# Fitting a helical minibinder to a bacterial zinc ribbon protein

A phenylalanine on an acidic loop was the most distinctive residue of the site, offering an oily ring among charged neighbours. It belonged to the target, a putative zinc ribbon domain-containing protein from bacteria. Every structure and binding effect described here was predicted by computation, not measured.

Target sequence: MNEEMKFCQSCGMPMQTAGDFGTEADGGASADYCVYCYKNGAFTEAYTMEEMIRHCAEFHEEFRDENGKSYTREEAVRLMREYFPTLKRWSK

Starting binder, 68 residues: GKTKAERLWDMILKIAENIPDPDDLLQIIVFNLMIVARKDPKLFRELRETKEEFMEKLEEIRKRKKAQ

Predicted starting complex, target first:
């Protein structure tokens, strides 16, 4: 039986095992959100999409593109602005 | 056994193996992993400590997929 990997609909994080999924108010596992974004039926941070993007982009120098160059802050923001609207938390 | 950080990196590498062009999606996931990990200082430190090893493995996958 093939295991399906899901992605957090708030931050894009992969979720596969029970410990990856957040919790609903009744203690049941969230189907949509990871343990870091969603606890007890609520998001752990009340960010707007732009605030979330700005915080994630702080790490732009930590990782390199396919050519070995660090991403600029602006490149990271652009990538996330294209991606986040596809996630349930941020979709209109 | 693996640390939580190592397990998270392994999941990202599995995604890289299983998508045709892993570059943009994987970078977004990694940026987001770092922000969410700030709430868990031990995890955050472990992720940073293992980052270069992970990046080497990711680069190997990227090169292989571009050669295909």
């Amino acid at each position: 039986m093939n295991e399906e990997m899901k992605f957090c609909q708030s931050c894009g994080m992969p979720m596969q095992t029970a410990g990856d999924f957040g919790t609903e108010a009744d203690g049941g596992a969230s189907a949509d959100y990871c343990v870091y974004c969603y606890k007890n039926g609520a998001f752990t941070e009340a960010y707007t999409m732009e605030e979330m993007i700005r915080h994630c982009a702080e790490f732009h120098e930590e990782f390199r593109d396919e050519n070995g160059k660090s991403y600029t802050r602006e490149e990271a923001v652009r990538l996330m602005r294209e991606y986040f609207p596809t996630l349930k938390r941020w979709s209109k | 056994g693996k640390t939580k950080a190592e397990r998270l990196w392994d999941m990202i590498l599995k995604i890289a193996e299983n998508i045709p062009d892993p570059d943009d999606l994987l970078q977004i996931i990694v940026f987001n992993l770092m922000i969410v990990a700030r709430k868990d200082p031990k995890l955050f430190r472990e992720l940073r400590e293992t980052k270069e090893e992970f990046m080497e493995k990711l680069e190997e996958i990227r090169k292989r997929k571009k050669a295909q």

That phenylalanine, target F63, lay against V30 and M34 of the binder's helix 2. Helix 1 covered target M5, F7, M13 and P14, while helix 3 followed the target loop from E62 to E66. Each candidate made one substitution in the binder and was compared with the current lead, initially the starting design.

## Helix 2 and its flanking helices

D23N removed a helix 2 charge that sat near the like charge of target E66. The rank was essentially unchanged, and the substitution was not kept. The asparagine rested against E66, so the repulsion it relieved had probably cost little.

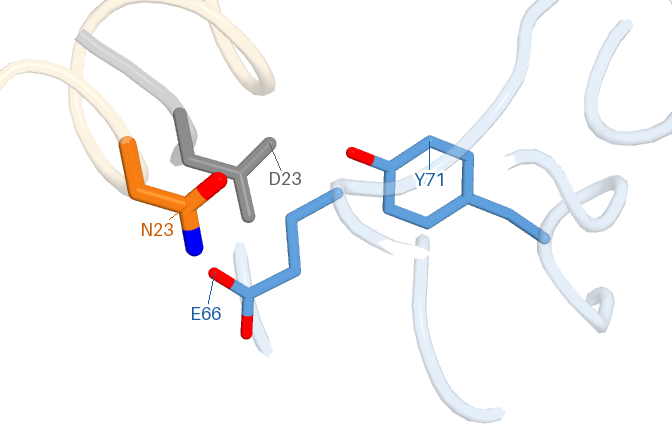
D23N, with the old side chain in gray, the new one in orange, and target E66 and Y71 in blue. In every panel, a dashed line is a polar contact in that particular model; a bond that most other predictions lack is treated as absent in the text.

V36K replaced a helix 2 valine nestled against target M13 and Y36. The predicted loss was large, and valine stayed. No reliable bound arrangement emerged. A long, charged side chain probably could not be accommodated between the methionine and the aromatic ring.

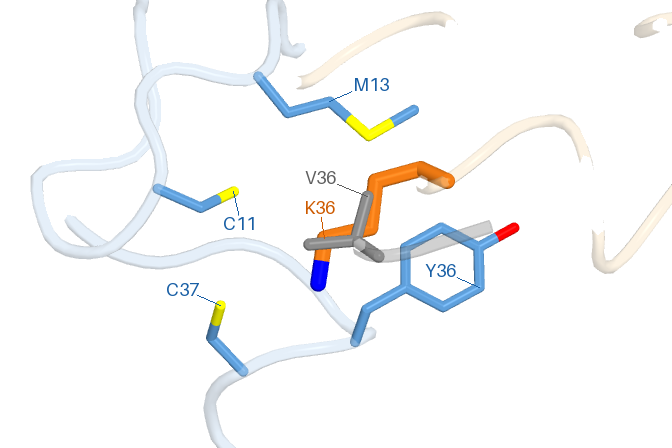
V36K among target C11, M13, Y36 and C37.

L25V shortened a helix 2 leucine that had no consistent contact with the target. Predicted affinity held level, leaving the current lead in place. Valine made no lasting contact either.

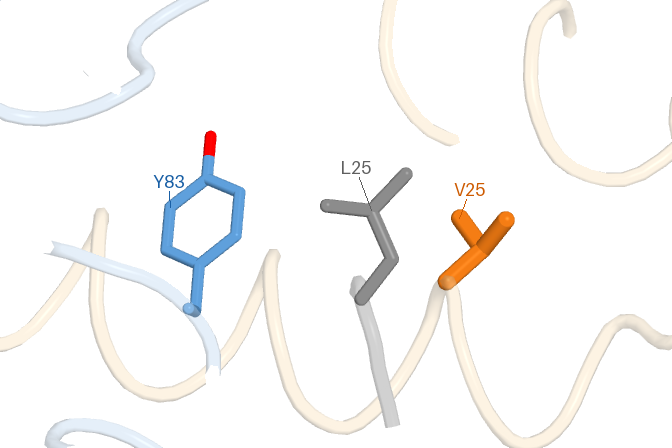
L25V shown with target Y83.

K66H changed a helix 3 lysine that did not steadily engage the target. The candidate ranked about the same and was set aside. Histidine was equally unengaged, which likely explained the indifference.

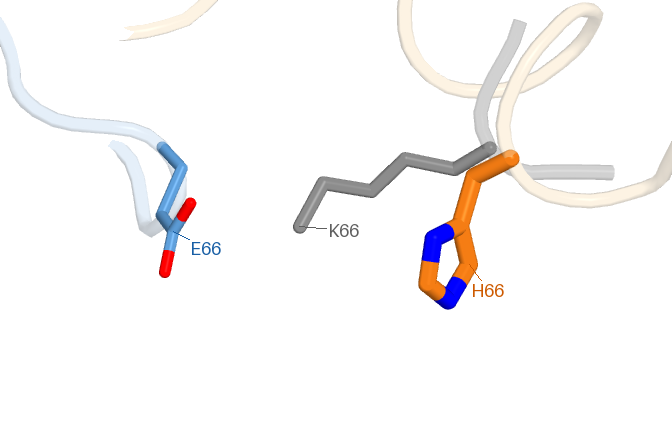
K66H in the binder, shown with E66 of the target.

I15F enlarged a helix 1 residue lying on target M5, F7 and P14. It was neither superior nor inferior by the score and was not retained. The ring touched only F7, while binder F31 picked up target F59 and H60. These changes may have offset each other.

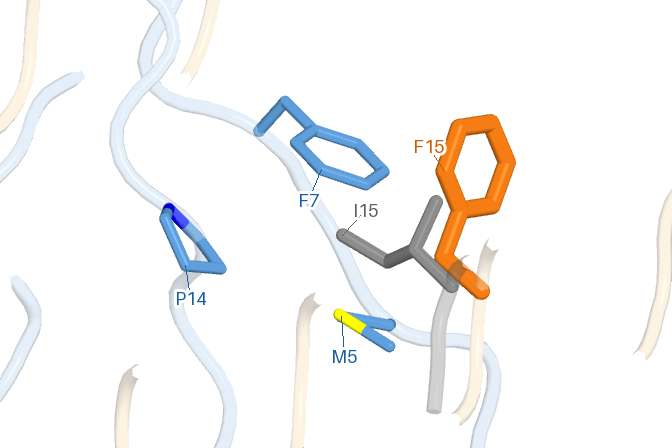
I15F beside target M5, F7 and P14.

R48K exchanged the helix 3 arginine that formed a salt bridge with target E62. The ranking hardly moved, and arginine remained. Lysine made the same bridge, suggesting that either positive side chain could serve.

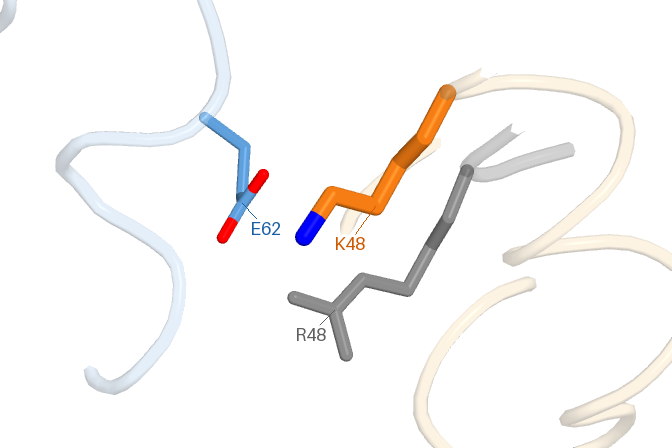
R48K opposite target E62.

I29K put a charge at a helix 2 position without a persistent target partner. Predicted affinity was similar, and the current lead stood. Lysine found no partner, but the binder shifted: its D40 met target Y36, while its V30 and M34 left target F63 and F59, respectively. The contacts did not explain why this cost so little.

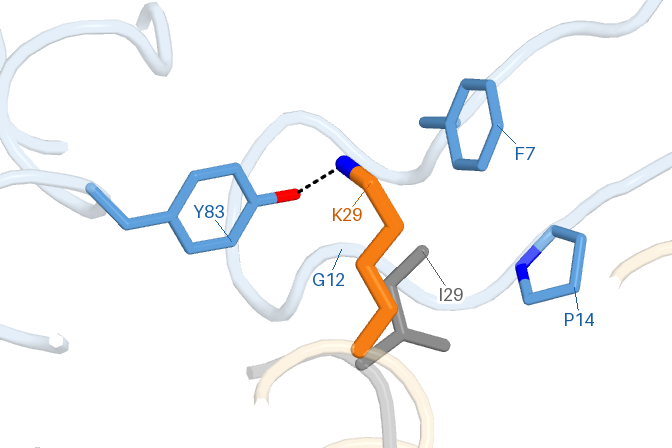
I29K with target F7, G12, P14 and Y83.

## The start and middle of helix 2

D24P replaced an aspartate near the start of helix 2 that had no regular target contact. It ranked better and became the current lead. Proline only grazed target Y71 and L79, but binder D23 and L26 now reached target F63. Binder K14 also met target M5, while binder K4 lost its hydrogen bond to target Y36. Proline often suits the first turn of a helix, and its rigidity may have helped position its neighbours.

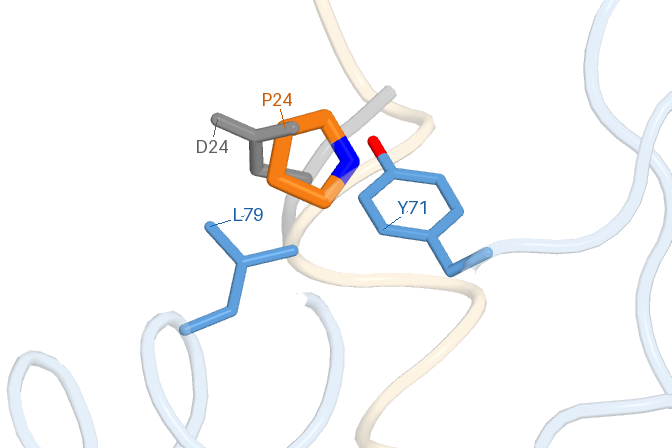
D24P near target Y71 and L79.

V30N introduced an amide where valine had leaned on target F63. Predicted affinity decreased sharply, and the candidate was dropped. The binder could no longer be placed with confidence. Asparagine was probably a poor partner for the ring, which offered little in exchange for the water an amide must shed.

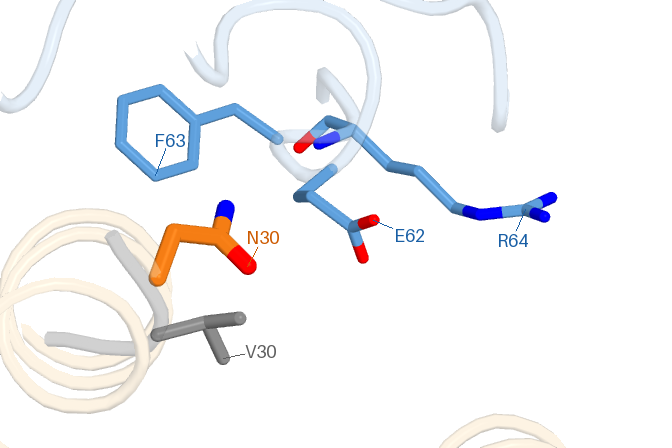
V30N beside target E62, F63 and R64.

N32L swapped an asparagine tucked against target C11, C56 and F84 for a nonpolar residue of similar size. It was far inferior by the score and was discarded. Leucine kept C11 and C56 but missed F84, and binder D23 left target F63. The recess seemed to favor the flat, polar amide despite its largely nonpolar lining.

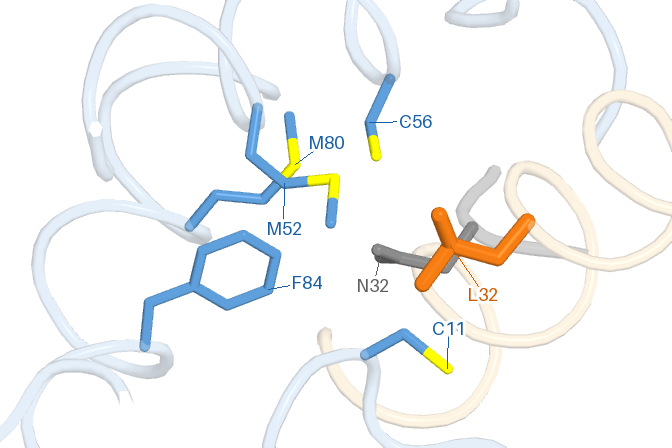
N32L among target C11, M52, C56, M80 and F84.

## The polar rim and target Y36

R7N removed a helix 1 arginine that hydrogen-bonded to target T17 and paired with the charge of D20. There was no appreciable predicted change, so arginine was kept. Asparagine made no stable contact, but binder K4 and L8 settled against target Y36, and binder M11 traded target M5 for D20. Either these adjustments compensated or the salt bridge had contributed little.

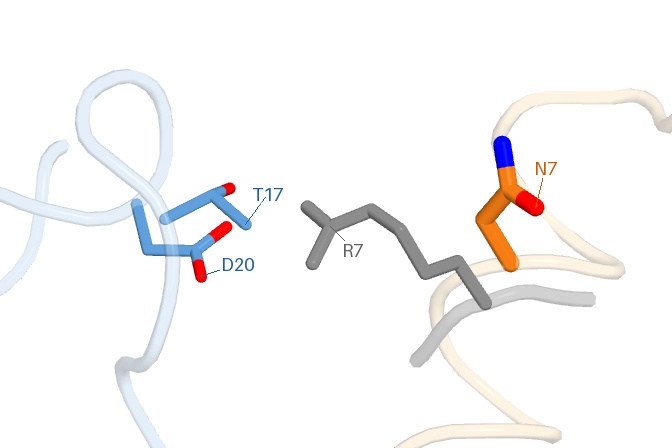
R7N with target T17 and D20.

K39N altered a helix 2 lysine that hydrogen-bonded to the backbone of target T44 and formed a salt bridge with E45. It ranked alongside the current lead without replacing it. Asparagine hydrogen-bonded to E45, and binder K51 gained a salt bridge to target E62. A neutral polar group was apparently sufficient here.

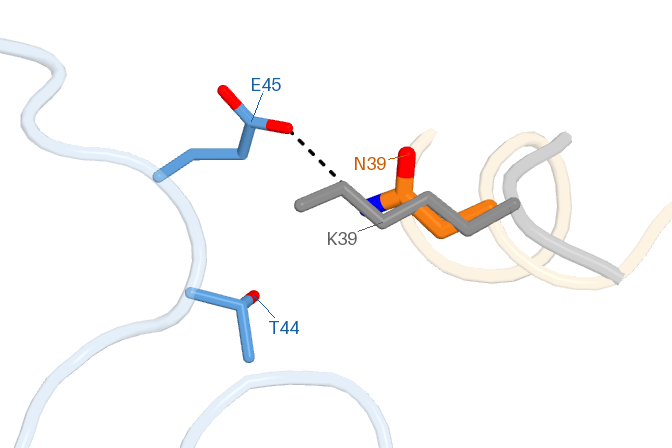
K39N beside target T44 and E45.

L43K placed a positive charge where a helix 3 leucine rested on target Y36. A large predicted loss ruled it out. No trustworthy complex was obtained, so contacts could not supply a reason. The added charge may have been unfavorable near the binder's own K39 and K42.

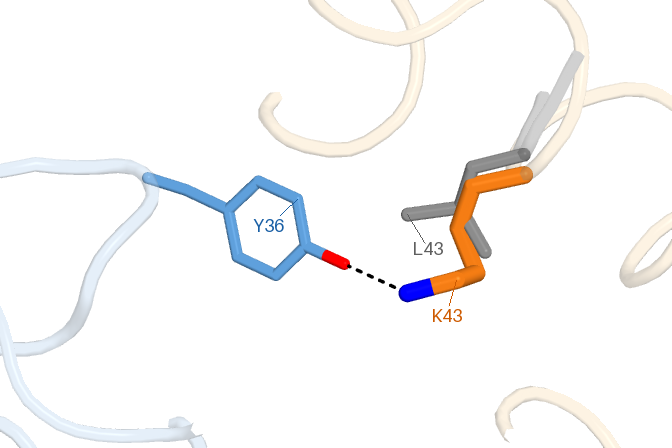
L43K next to target Y36.

## Helix 2 against the target's helices

I35Y enlarged an isoleucine that touched target H55, C56 and F59. Predicted affinity increased greatly, and the current lead became D24P/I35Y. Tyrosine preserved those contacts, extended to target M52 and Y47, and hydrogen-bonded to Y47. The ring probably filled space that isoleucine had left empty while delivering its hydroxyl to a partner.

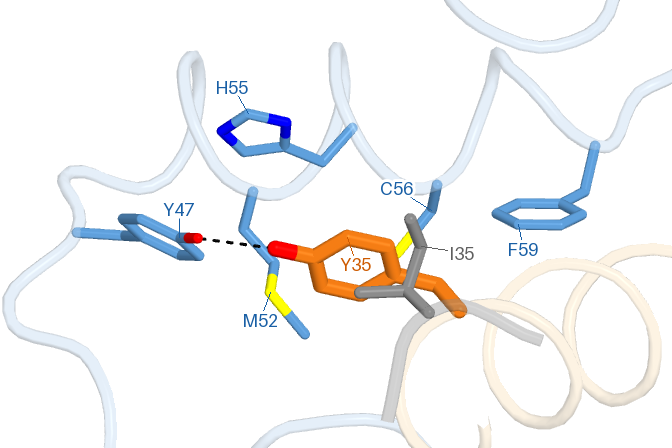
I35Y among target Y47, M52, H55, C56 and F59.

I28D put an acid in place of an isoleucine seated on target L79, M80 and Y83. The candidate ranked worse and was not carried forward. Aspartate stayed against M80 and Y83 but lost L79, and the bridge from binder R48 to target E62 disappeared. Pressing a charge onto this hydrophobic patch was the likely cost.

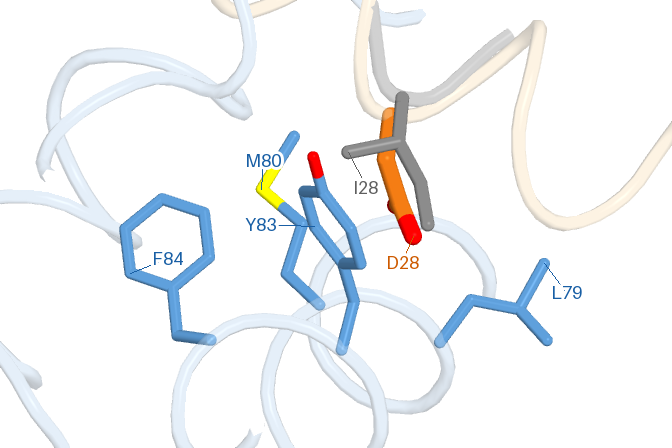
I28D with target L79, M80, Y83 and F84.

Q27Y replaced a glutamine that lay against target F63, Y71 and L79 and hydrogen-bonded to Y71. The result was a predicted loss, so glutamine stayed. Tyrosine kept the same neighbours but bonded to the backbone of target D65 instead, and binder D23 parted from F63. The rigid ring may have fitted this loop less comfortably than the flexible amide.

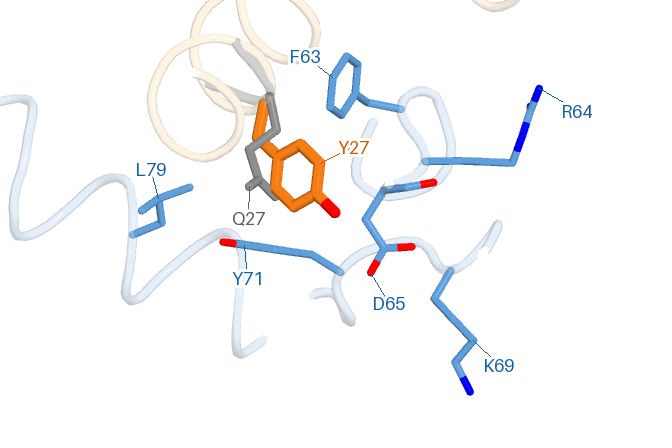
Q27Y with target F63, D65, Y71 and L79.

F31S exchanged a ring that contacted target F59, H60, A76 and M80 for a small hydroxyl side chain. It was far superior by the score, making D24P/F31S/I35Y the current lead. Serine touched F59 and hydrogen-bonded to its backbone. Elsewhere, binder K4 regained its bond to target Y36, although binder F54 left target F63. The phenylalanine may have crowded the interface despite its broad contact, whereas serine could fit closely and satisfy a backbone group.

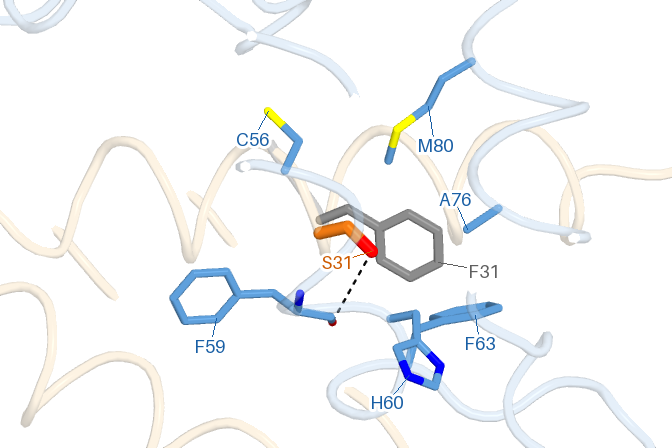
F31S among target F59, H60, A76 and M80.

## The start of helix 3

L43E put a negative charge in place of the leucine lying on target Y36. Predicted affinity stayed about the same, and leucine was retained. Glutamate remained against Y36 and hydrogen-bonded to it, while binder K4 lost its own bond to that tyrosine. This suggested that the L43K penalty came from lysine itself more than from losing leucine, although the two were tested in different leads.

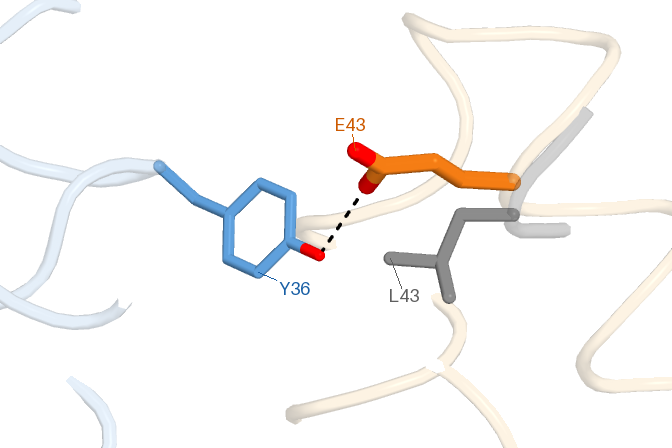
L43E next to target Y36.

## The interface as a whole

The best design was D24P/F31S/I35Y. It ranked far better than the start, and its interface was predicted with confidence.

Final sequence: GKTKAERLWDMILKIAENIPDPDPLLQIIVSNLMYVARKDPKLFRELRETKEEFMEKLEEIRKRKKAQ

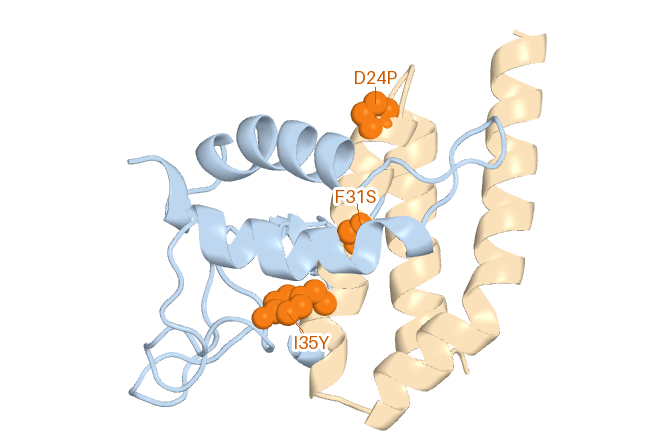
The final complex, with the target in pale blue, the binder in pale orange, and the side chains that differ from the start as orange spheres.

The predictions favored an interface carried by the binder's helix 2, with side chains matched to the room available. They preferred tyrosine at position 35, reaching target Y47 and M52, and a small serine at 31, bonded to the backbone of target F59. Proline suited position 24 near the start of the helix. Nonpolar residues were favored at 28, 30 and 36, facing the target's L79 patch, F63 and Y36, respectively, while the amides Q27 and N32 outranked their more hydrophobic replacements.

Around this core, binder positions 7, 15, 23, 25, 29, 39, 48 and 66 tolerated the substitutions tried without a predicted gain, and 43 accepted leucine or glutamate. The predictions argued against lysine at 36 or 43, aspartate at 28, asparagine at 30, leucine at 32, and the bulky rings tested at 27 and 31.